# Designing a minibinder against ComK

The target is ComK, a competence protein from Bacillaceae. The sequence used here may represent just one domain.

Target sequence: MRSEEKPEYIIEKQTKAIMTKNTTYYRTQILEGGKKRHSSYTLEHILDQSCIAFGSSLKGRKDAVKEILHSASKLPVPIDTDSGLYMLPTSSLKSNDCVWLAYHHIKFYEGRDDKTFIGFRDGTGIYVNASYNIIDMQHKRTSQLIIYFNREKIFGGRGST

The binder is a helical miniprotein of 63 residues.

Starting sequence: MTEEEKNKKVARAWEREFGTLEEYESEKEMEEIAEILKKRLPDFTREEIKSALRALQEEIRKD

Computed backbone of the complex, before any changes:
């Protein structure tokens, strides 16, 4: 137990984006509010630890999403459905240019050639190396997940979590 | 130990102490961070830690 260390980074409501930025000193860049943060942990590790912090592994969540969306790749992942925290990837986790975006922070997206500009609700934005059609698909798939996980709350089900 | 290896050790200590690496905003803030990190890096002088913090900030700013 490492009681004197700060906990590892966990995706939270303020997290706008997480992406691979391999440098000599860190592997992952995090966009959060008005600042950039950096971690020596990989993008996949941060995702998995964030999922675990909210009750189950990344793999388990991906298996569930695969069934819900009938898809096997670039699966969006719910991190915390109670607070509306859903992350969607721009490409495969294995890609060095993969970016994971927080759904609730996305205001708009615009294609330019083979890239897409992501406009965040706070007036900032980034380019991602994925086409408009890919980003639009990912955004819509994440909307489907949100509706799926909130159907009982939206349409009058019992009990919620 | 190379300069790069020293910088990596300081980066790891920073991350363990504060959770993530961030930009510091002033020399005063950098001095405070160096003092805190000294306890995790007993084999480093304070000047070695400060040199590494500056190098880390330069790398972050290249993004």
């Amino acid at each position: 137990m490492r009681s004197e260390e700060k906990p590892e980074y966990i995706i939270e409501k303020q997290t706008k984006a997480i992406m691979t930025k391999n440098t000599t000193y860190y592997r992952t860049q995090i966009l959060e509010g008005g600042k950039k943060r950096h971690s020596s942990y990989t993008l996949e590790h941060i995702l998995d630890q964030s999922c675990i912090a909210f009750g189950s592994s990344l793999k388990g969540r991906k298996d569930a999403v695969k069934e819900i969306l009938h898809s096997a790749s670039k699966l969006p992942v719910p991190i915390d459905t109670d607070s509306g925290l859903y992350m969607l990837p721009t490409s495969s986790l294995k890609s060095n240019d993969c970016v994971w975006l927080a759904y609730h922070h996305i205001k708009f997206y615009e294609g330019r050639d083979d890239k897409t500009f992501i406009g965040f609700r706070d007036g900032t934005g980034i380019y991602v190396n994925a086409s408009y059609n890919i980003i639009d698909m990912q955004h819509k798939r994440t909307s489907q997940l949100i509706i799926y996980f909130n159907r009982e709350k939206i349409f009058g089900g019992r009990g919620s979590t | 130990m190379t300069e790069e290896e020293k910088n990596k050790k300081v980066a790891r200590a920073w991350e363990r102490e504060f959770g993530t690496l961030e930009e510091y905003e002033s020399e005063k803030e950098m001095e405070e961070i160096a003092e805190i990190l000294k306890k995790r890096l007993p084999d480093f002088t304070r000047e070695e830690i400060k040199s590494a913090l500056r190098a880390l900030q330069e790398e972050i700013r290249k993004d």

The site on ComK includes a loop carrying T23, T24, Y25 and Y26, a strand from K35 to S39 followed by S40 and Y41, and the N-terminal stretch from E4 to Y9. Below, target residues are marked as ComK's, and all others belong to the binder.

Every structure and binding effect described here is computed, and none is measured. Each variant is made from the incumbent, the best design so far, and compared with it.

## 1. R16Y and L56F

How does the R16Y, L56F variant fare against the starting design?

Result: It is predicted to fare much worse. In the incumbent, R16 on helix 1 forms a salt bridge with ComK E5, and L56 on helix 3 rests against ComK Y25. The variant has no reliable binding pose, so the lost charge and the added bulk cannot be judged separately.

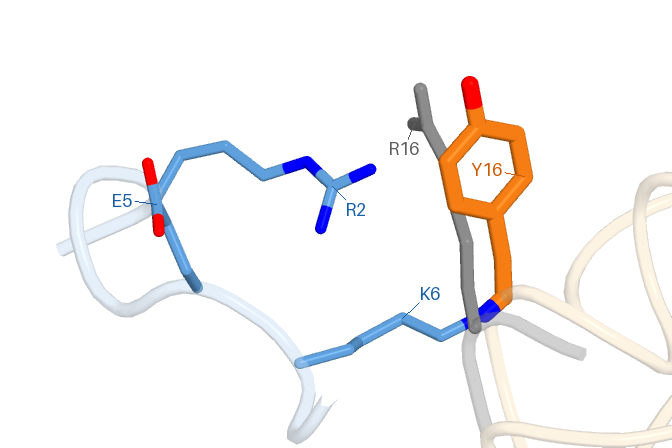
R16Y near ComK R2, E5 and K6, with the old side chain in gray, the new one in orange and target residues in blue. Dashes in these pictures mark polar contacts in a single prediction; the description keeps to bonds found in a majority of the models.

## 2. T20V and I60M

True or false: the T20V, I60M variant is predicted to bind less tightly than the incumbent.

Result: False; predicted binding is tighter. Loop residue 20 gives up its hydrogen bond to ComK R37 but still packs against ComK Y9 and R37. On helix 3, M60 meets ComK Y26 and H38, as isoleucine does. Nonpolar valine and flexible methionine may fit these surfaces better, though neither is tested alone. Both replacements carry forward.

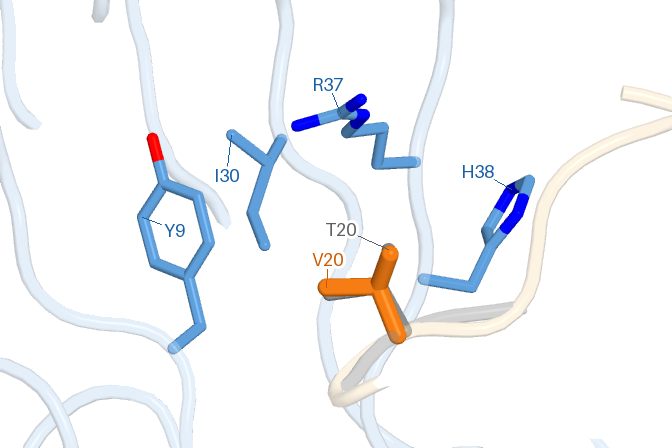
T20V beside ComK Y9, I30, R37 and H38.

## 3. E59A and M60E

Is predicted binding lower or higher after E59A and M60E?

Result: Much lower, and no dependable pose emerges. The incumbent's E59 lies against ComK T23, Y25 and Y26, with M60 against ComK Y26 and H38. Shortening one side chain and charging the other probably undermines this aromatic contact.

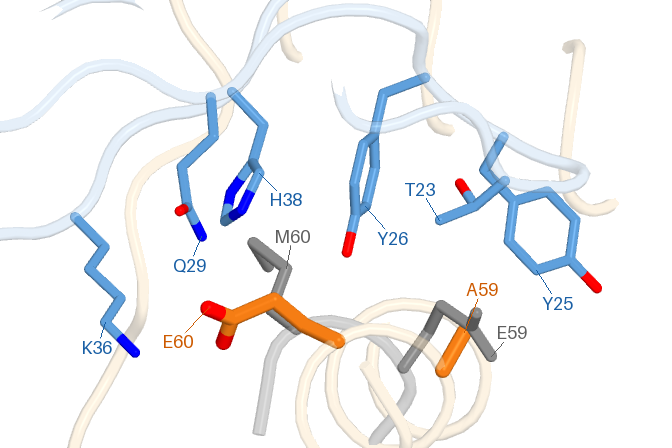
E59A and M60E near ComK T23, Y25, Y26, Q29, K36 and H38.

## 4. K8M and R16E

How does the K8M, R16E variant compare with the incumbent?

Result: It fares about equally in the prediction, and the incumbent stays. On helix 1, M8 covers ComK T24 and Y25 just as lysine does, suggesting that the carbon chain matters more than the charge. R16 has no stable target contact in this incumbent, and E16 only grazes ComK E4 and K6.

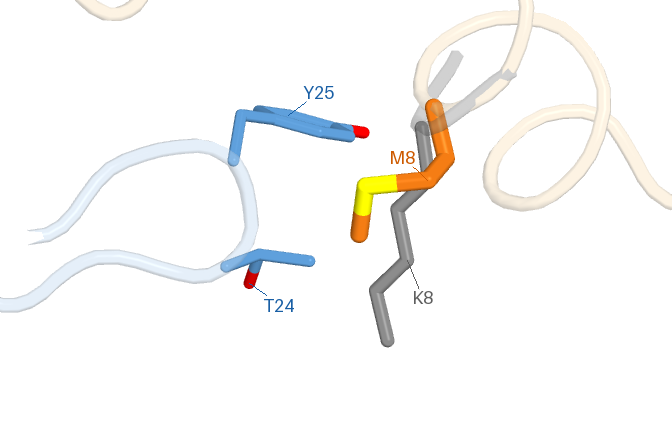
K8M beside ComK T24 and Y25.

## 5. E15K and R16A

True or false: E15K with R16A is expected to weaken binding.

Result: True, and by a large margin, leaving no trustworthy pose. E15 on helix 1 hydrogen-bonds to ComK S39 and S40, including the latter's backbone. Lysine's side chain cannot accept hydrogen bonds. Since R16 holds no lasting contact here, E15K is the likelier cause.

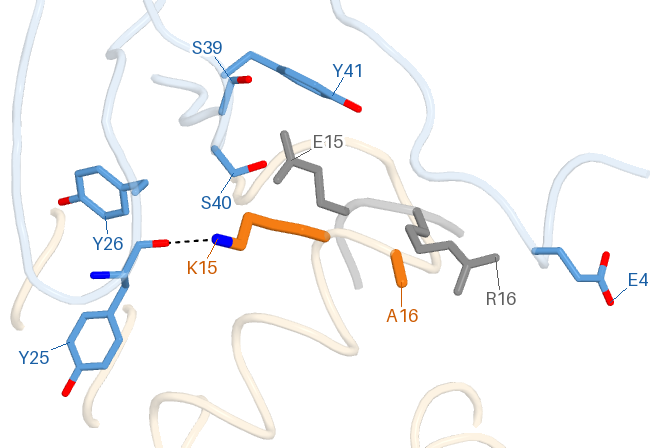
E15K and R16A near ComK E4, Y25, Y26, S39, S40 and Y41.

## 6. E59P and D63E

Do E59P and D63E lower or raise predicted binding?

Result: They lower it sharply, and the binder cannot be placed with confidence. Proline removes the long side chain lying on ComK's tyrosine loop and may distort helix 3. Lengthening the terminal D63 could also disturb its hydrogen bonds to ComK Q29 and H38.

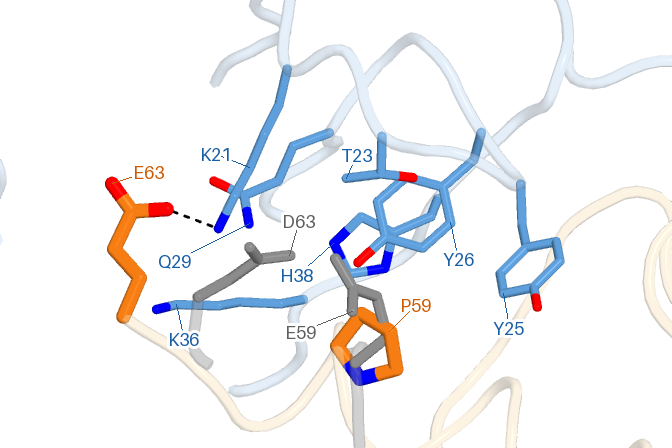
E59P and D63E near ComK K21, T23, Y25, Y26, Q29, K36 and H38.

## 7. A11V and E22D

How does the A11V, E22D variant fare?

Result: It is predicted to fare much better. On helix 1, A11 scarcely reaches ComK Y25, whereas the larger valine packs against the ring. In the loop, E22 pairs with ComK K35 and R37, while D22 keeps only the salt bridge to ComK R37. Nearby, G19 gains a backbone hydrogen bond with ComK Y9, and R16 again engages ComK E5. Fuller packing and a better-seated loop may both contribute. Both replacements join the incumbent.

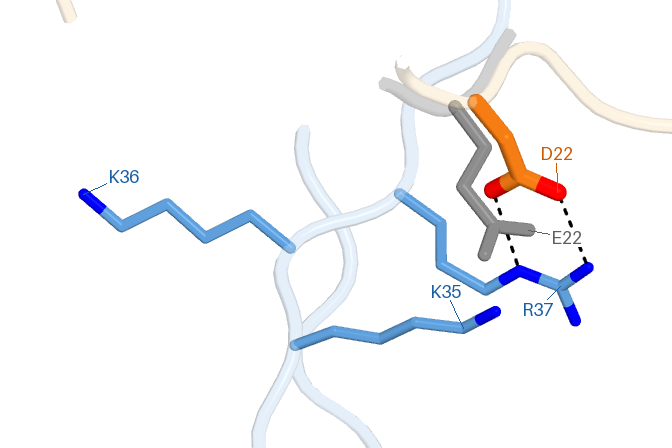
E22D beside ComK K35, K36 and R37.

## 8. D22E and Q57N

True or false: the D22E, Q57N variant has weaker predicted binding.

Result: True. Glutamate restores the salt bridge to ComK K35, but G19 loses its backbone bond to ComK Y9, and L21 leaves ComK S39. Position 57 on helix 3 has no stable target contact in either form, so the longer acid may be shifting the loop unfavorably.

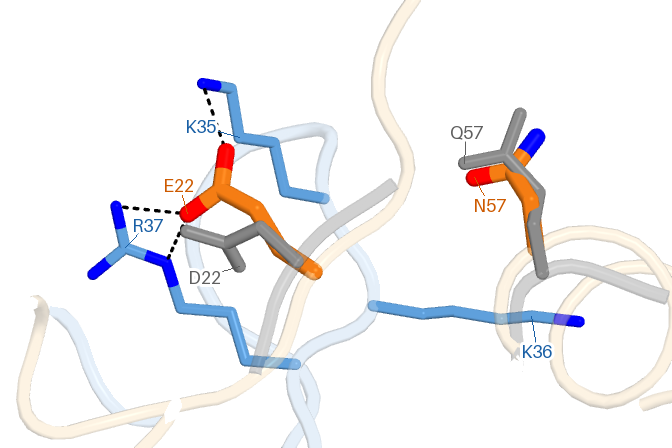
D22E and Q57N, with ComK K35, K36 and R37.

## 9. K8Q and D22N

Is modelled binding lower or higher after K8Q and D22N?

Result: Much lower. Q8 stays on ComK Y25 but trades packing on ComK T24 for a hydrogen bond to its backbone. Neutral N22 reduces the salt bridge with ComK R37 to a hydrogen bond. Either exchange could be costly.

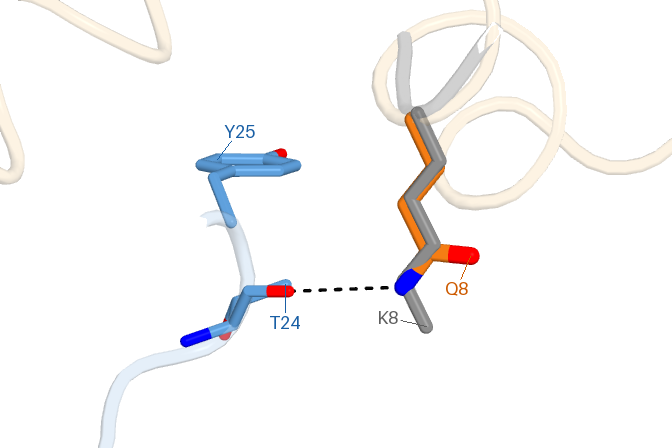
K8Q beside ComK T24 and Y25.

## 10. E15Q and D22E

How does the E15Q, D22E variant compare?

Result: It is predicted to fare worse. Q15 preserves the hydrogen bonds to ComK S39 and S40, though without a charge. E22 again reaches ComK K35 as well as R37. Because D22E also accompanies a decline in variant 8, glutamine cannot be singled out.

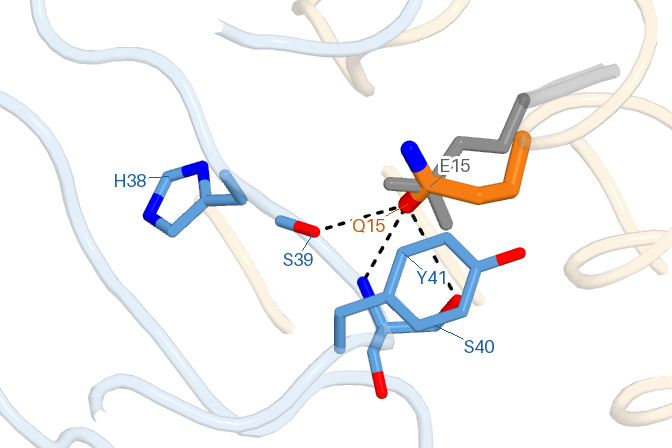
E15Q beside ComK H38, S39, S40 and Y41.

## 11. D22E and R54E

True or false: D22E with R54E is predicted to loosen binding.

Result: True. E22 retains the salt bridge to ComK R37, but L21 again loses touch with ComK S39. Position 54 on helix 3 makes no sustained target contact before or after. The recurring decline suggests that the shorter aspartate suits this loop, although charge reversal at 54 could also matter.

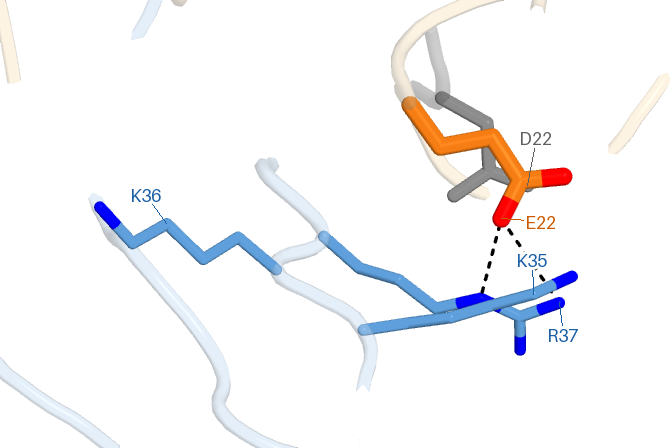
D22E beside ComK K35, K36 and R37.

## 12. R16M and E59Y

Does computed binding fall or rise with R16M and E59Y?

Result: It falls. Y59 keeps glutamate's contacts and adds packing and a hydrogen bond to ComK T24. M16, however, loses the salt bridge to ComK E5 and the backbone bond to ComK K6, while A55 comes off ComK Y25. These losses may outweigh whatever tyrosine adds.

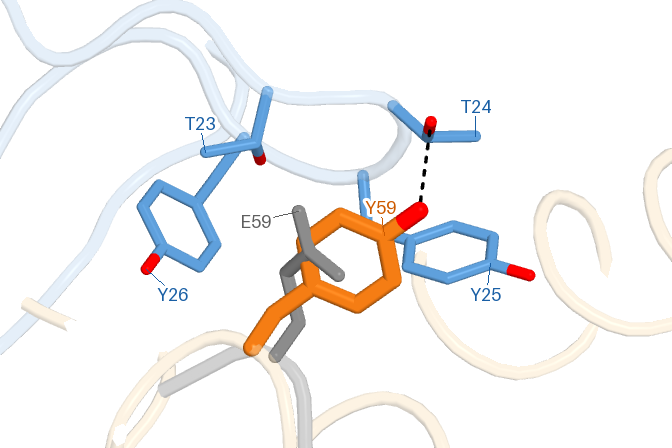
E59Y beside ComK T23, T24, Y25 and Y26.

## 13. E4L and N7W

How does the E4L, N7W variant fare?

Result: Much worse, by prediction. Near the start of helix 1, L4 only brushes ComK T24, where glutamate packs. W7 still touches ComK Y25 but lacks asparagine's hydrogen bond to it. K8 also loses both of these target residues, suggesting that the bulky tryptophan pushes the helix away.

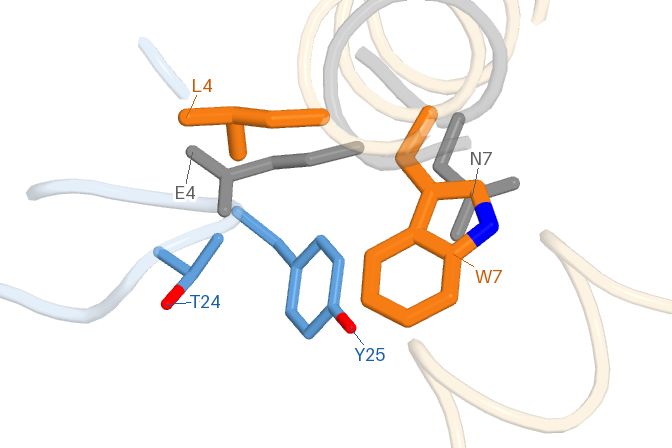
E4L and N7W beside ComK T24 and Y25.

## 14. E15D and E59R

True or false: the E15D, E59R variant is expected to bind less tightly.

Result: True, much less tightly. The shorter D15 holds ComK S40 but no longer reaches ComK S39 or Y41, and neighboring R16 loses ComK E5 and K6. R59 still lies on the tyrosine loop but drops the backbone hydrogen bond to ComK Y26. Reach appears important at 15, though both replacements may contribute.

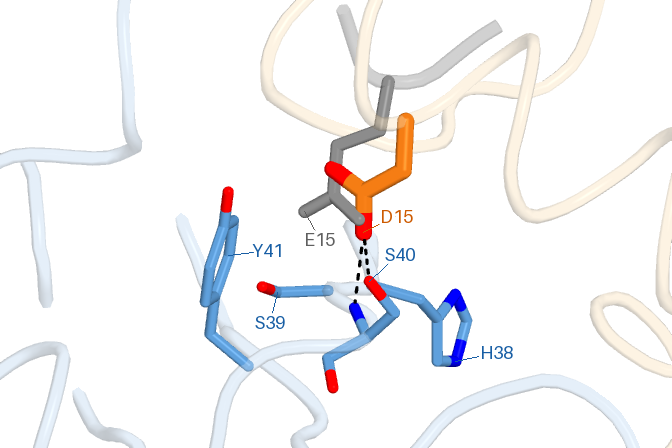
E15D beside ComK H38, S39, S40 and Y41.

## 15. D22S and K50E

Is predicted binding lower or higher after D22S and K50E?

Result: Lower. Serine offers ComK R37 a hydrogen bond in place of a salt bridge. Position 50 on helix 3 has no steady partner on the target either way, so the missing charge at 22 is the more direct explanation.

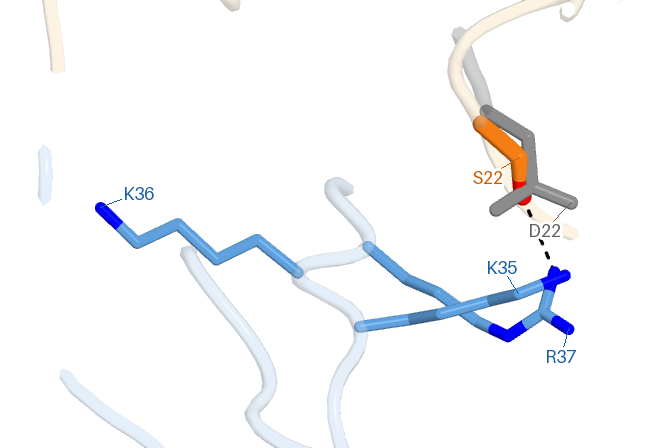
D22S beside ComK K35, K36 and R37.

## 16. V20R and M60N

How does the V20R, M60N variant compare?

Result: It is predicted to fare far worse, with no credible pose. V20 sits against ComK Y9 and R37, where arginine would bring bulk and a like charge. Asparagine is shorter and more polar than M60, and probably covers ComK Y26 and H38 poorly.

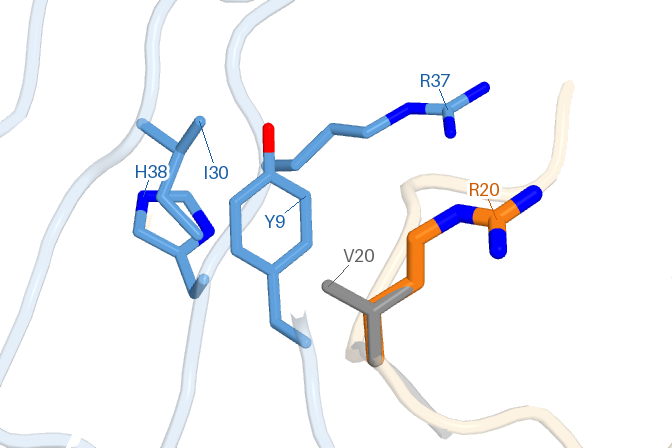
V20R beside ComK Y9, I30, R37 and H38.

## 17. L56F and E59A

True or false: L56F with E59A weakens predicted binding.

Result: True. L56 spans ComK Y25 and Y26, whereas phenylalanine shifts to ComK Y26 and H38. A59 keeps only ComK Y25, losing ComK T23 and Y26. A new salt bridge from D63 to ComK K21 apparently does not make up for this.

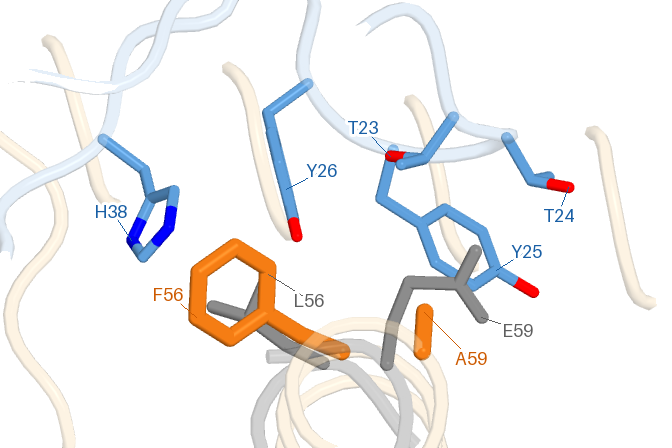
L56F and E59A beside ComK T23, T24, Y25, Y26 and H38.

## The final design

The best design overall is variant 7, carrying A11V, T20V, E22D and I60M. It has a confidently modelled interface and is predicted to bind much better than the starting design.

Final sequence: MTEEEKNKKVVRAWEREFGVLDEYESEKEMEEIAEILKKRLPDFTREEIKSALRALQEEMRKD

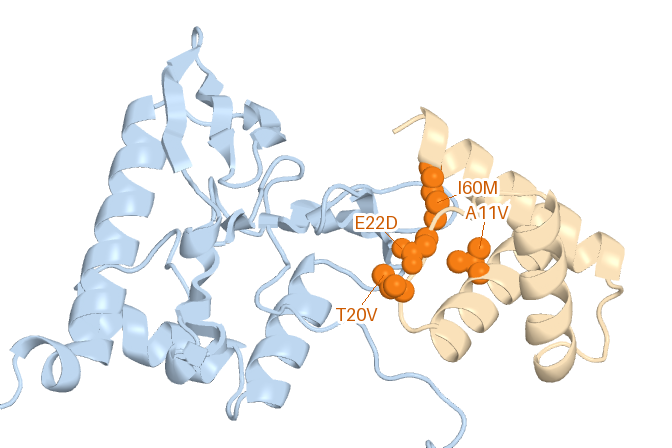
The final complex, with ComK in pale blue, the binder in pale orange and side chains that differ from the start as orange spheres.

## What ComK wants from a binder

Because the replacements come in pairs, preferences at single positions are inferences.

Around ComK Y25 and Y26, the predictions favor close packing by moderate-sized side chains: V11, L56 and M60. They also favor a small hydrogen-bonding residue at 7 and long side chains at 8 and 59, with lysine or methionine serving at 8 and glutamate at 59.

Along ComK's strand, they favor glutamate at 15 to reach ComK S39 and S40, compact nonpolar valine at 20, and a short acid at 22 facing ComK R37. G19 and L21 secure the loop through backbone hydrogen bonds to ComK Y9 and H38. R16 pairs with ComK E5 in the final design, though this contact varies between models.

The predictions discourage larger aromatics at 7 and 56, lysine or aspartate at 15, arginine at 20, a longer or neutral residue at 22, alanine or proline at 59, and charged or short polar residues at 60. An added contact is not enough if its neighbors lose theirs.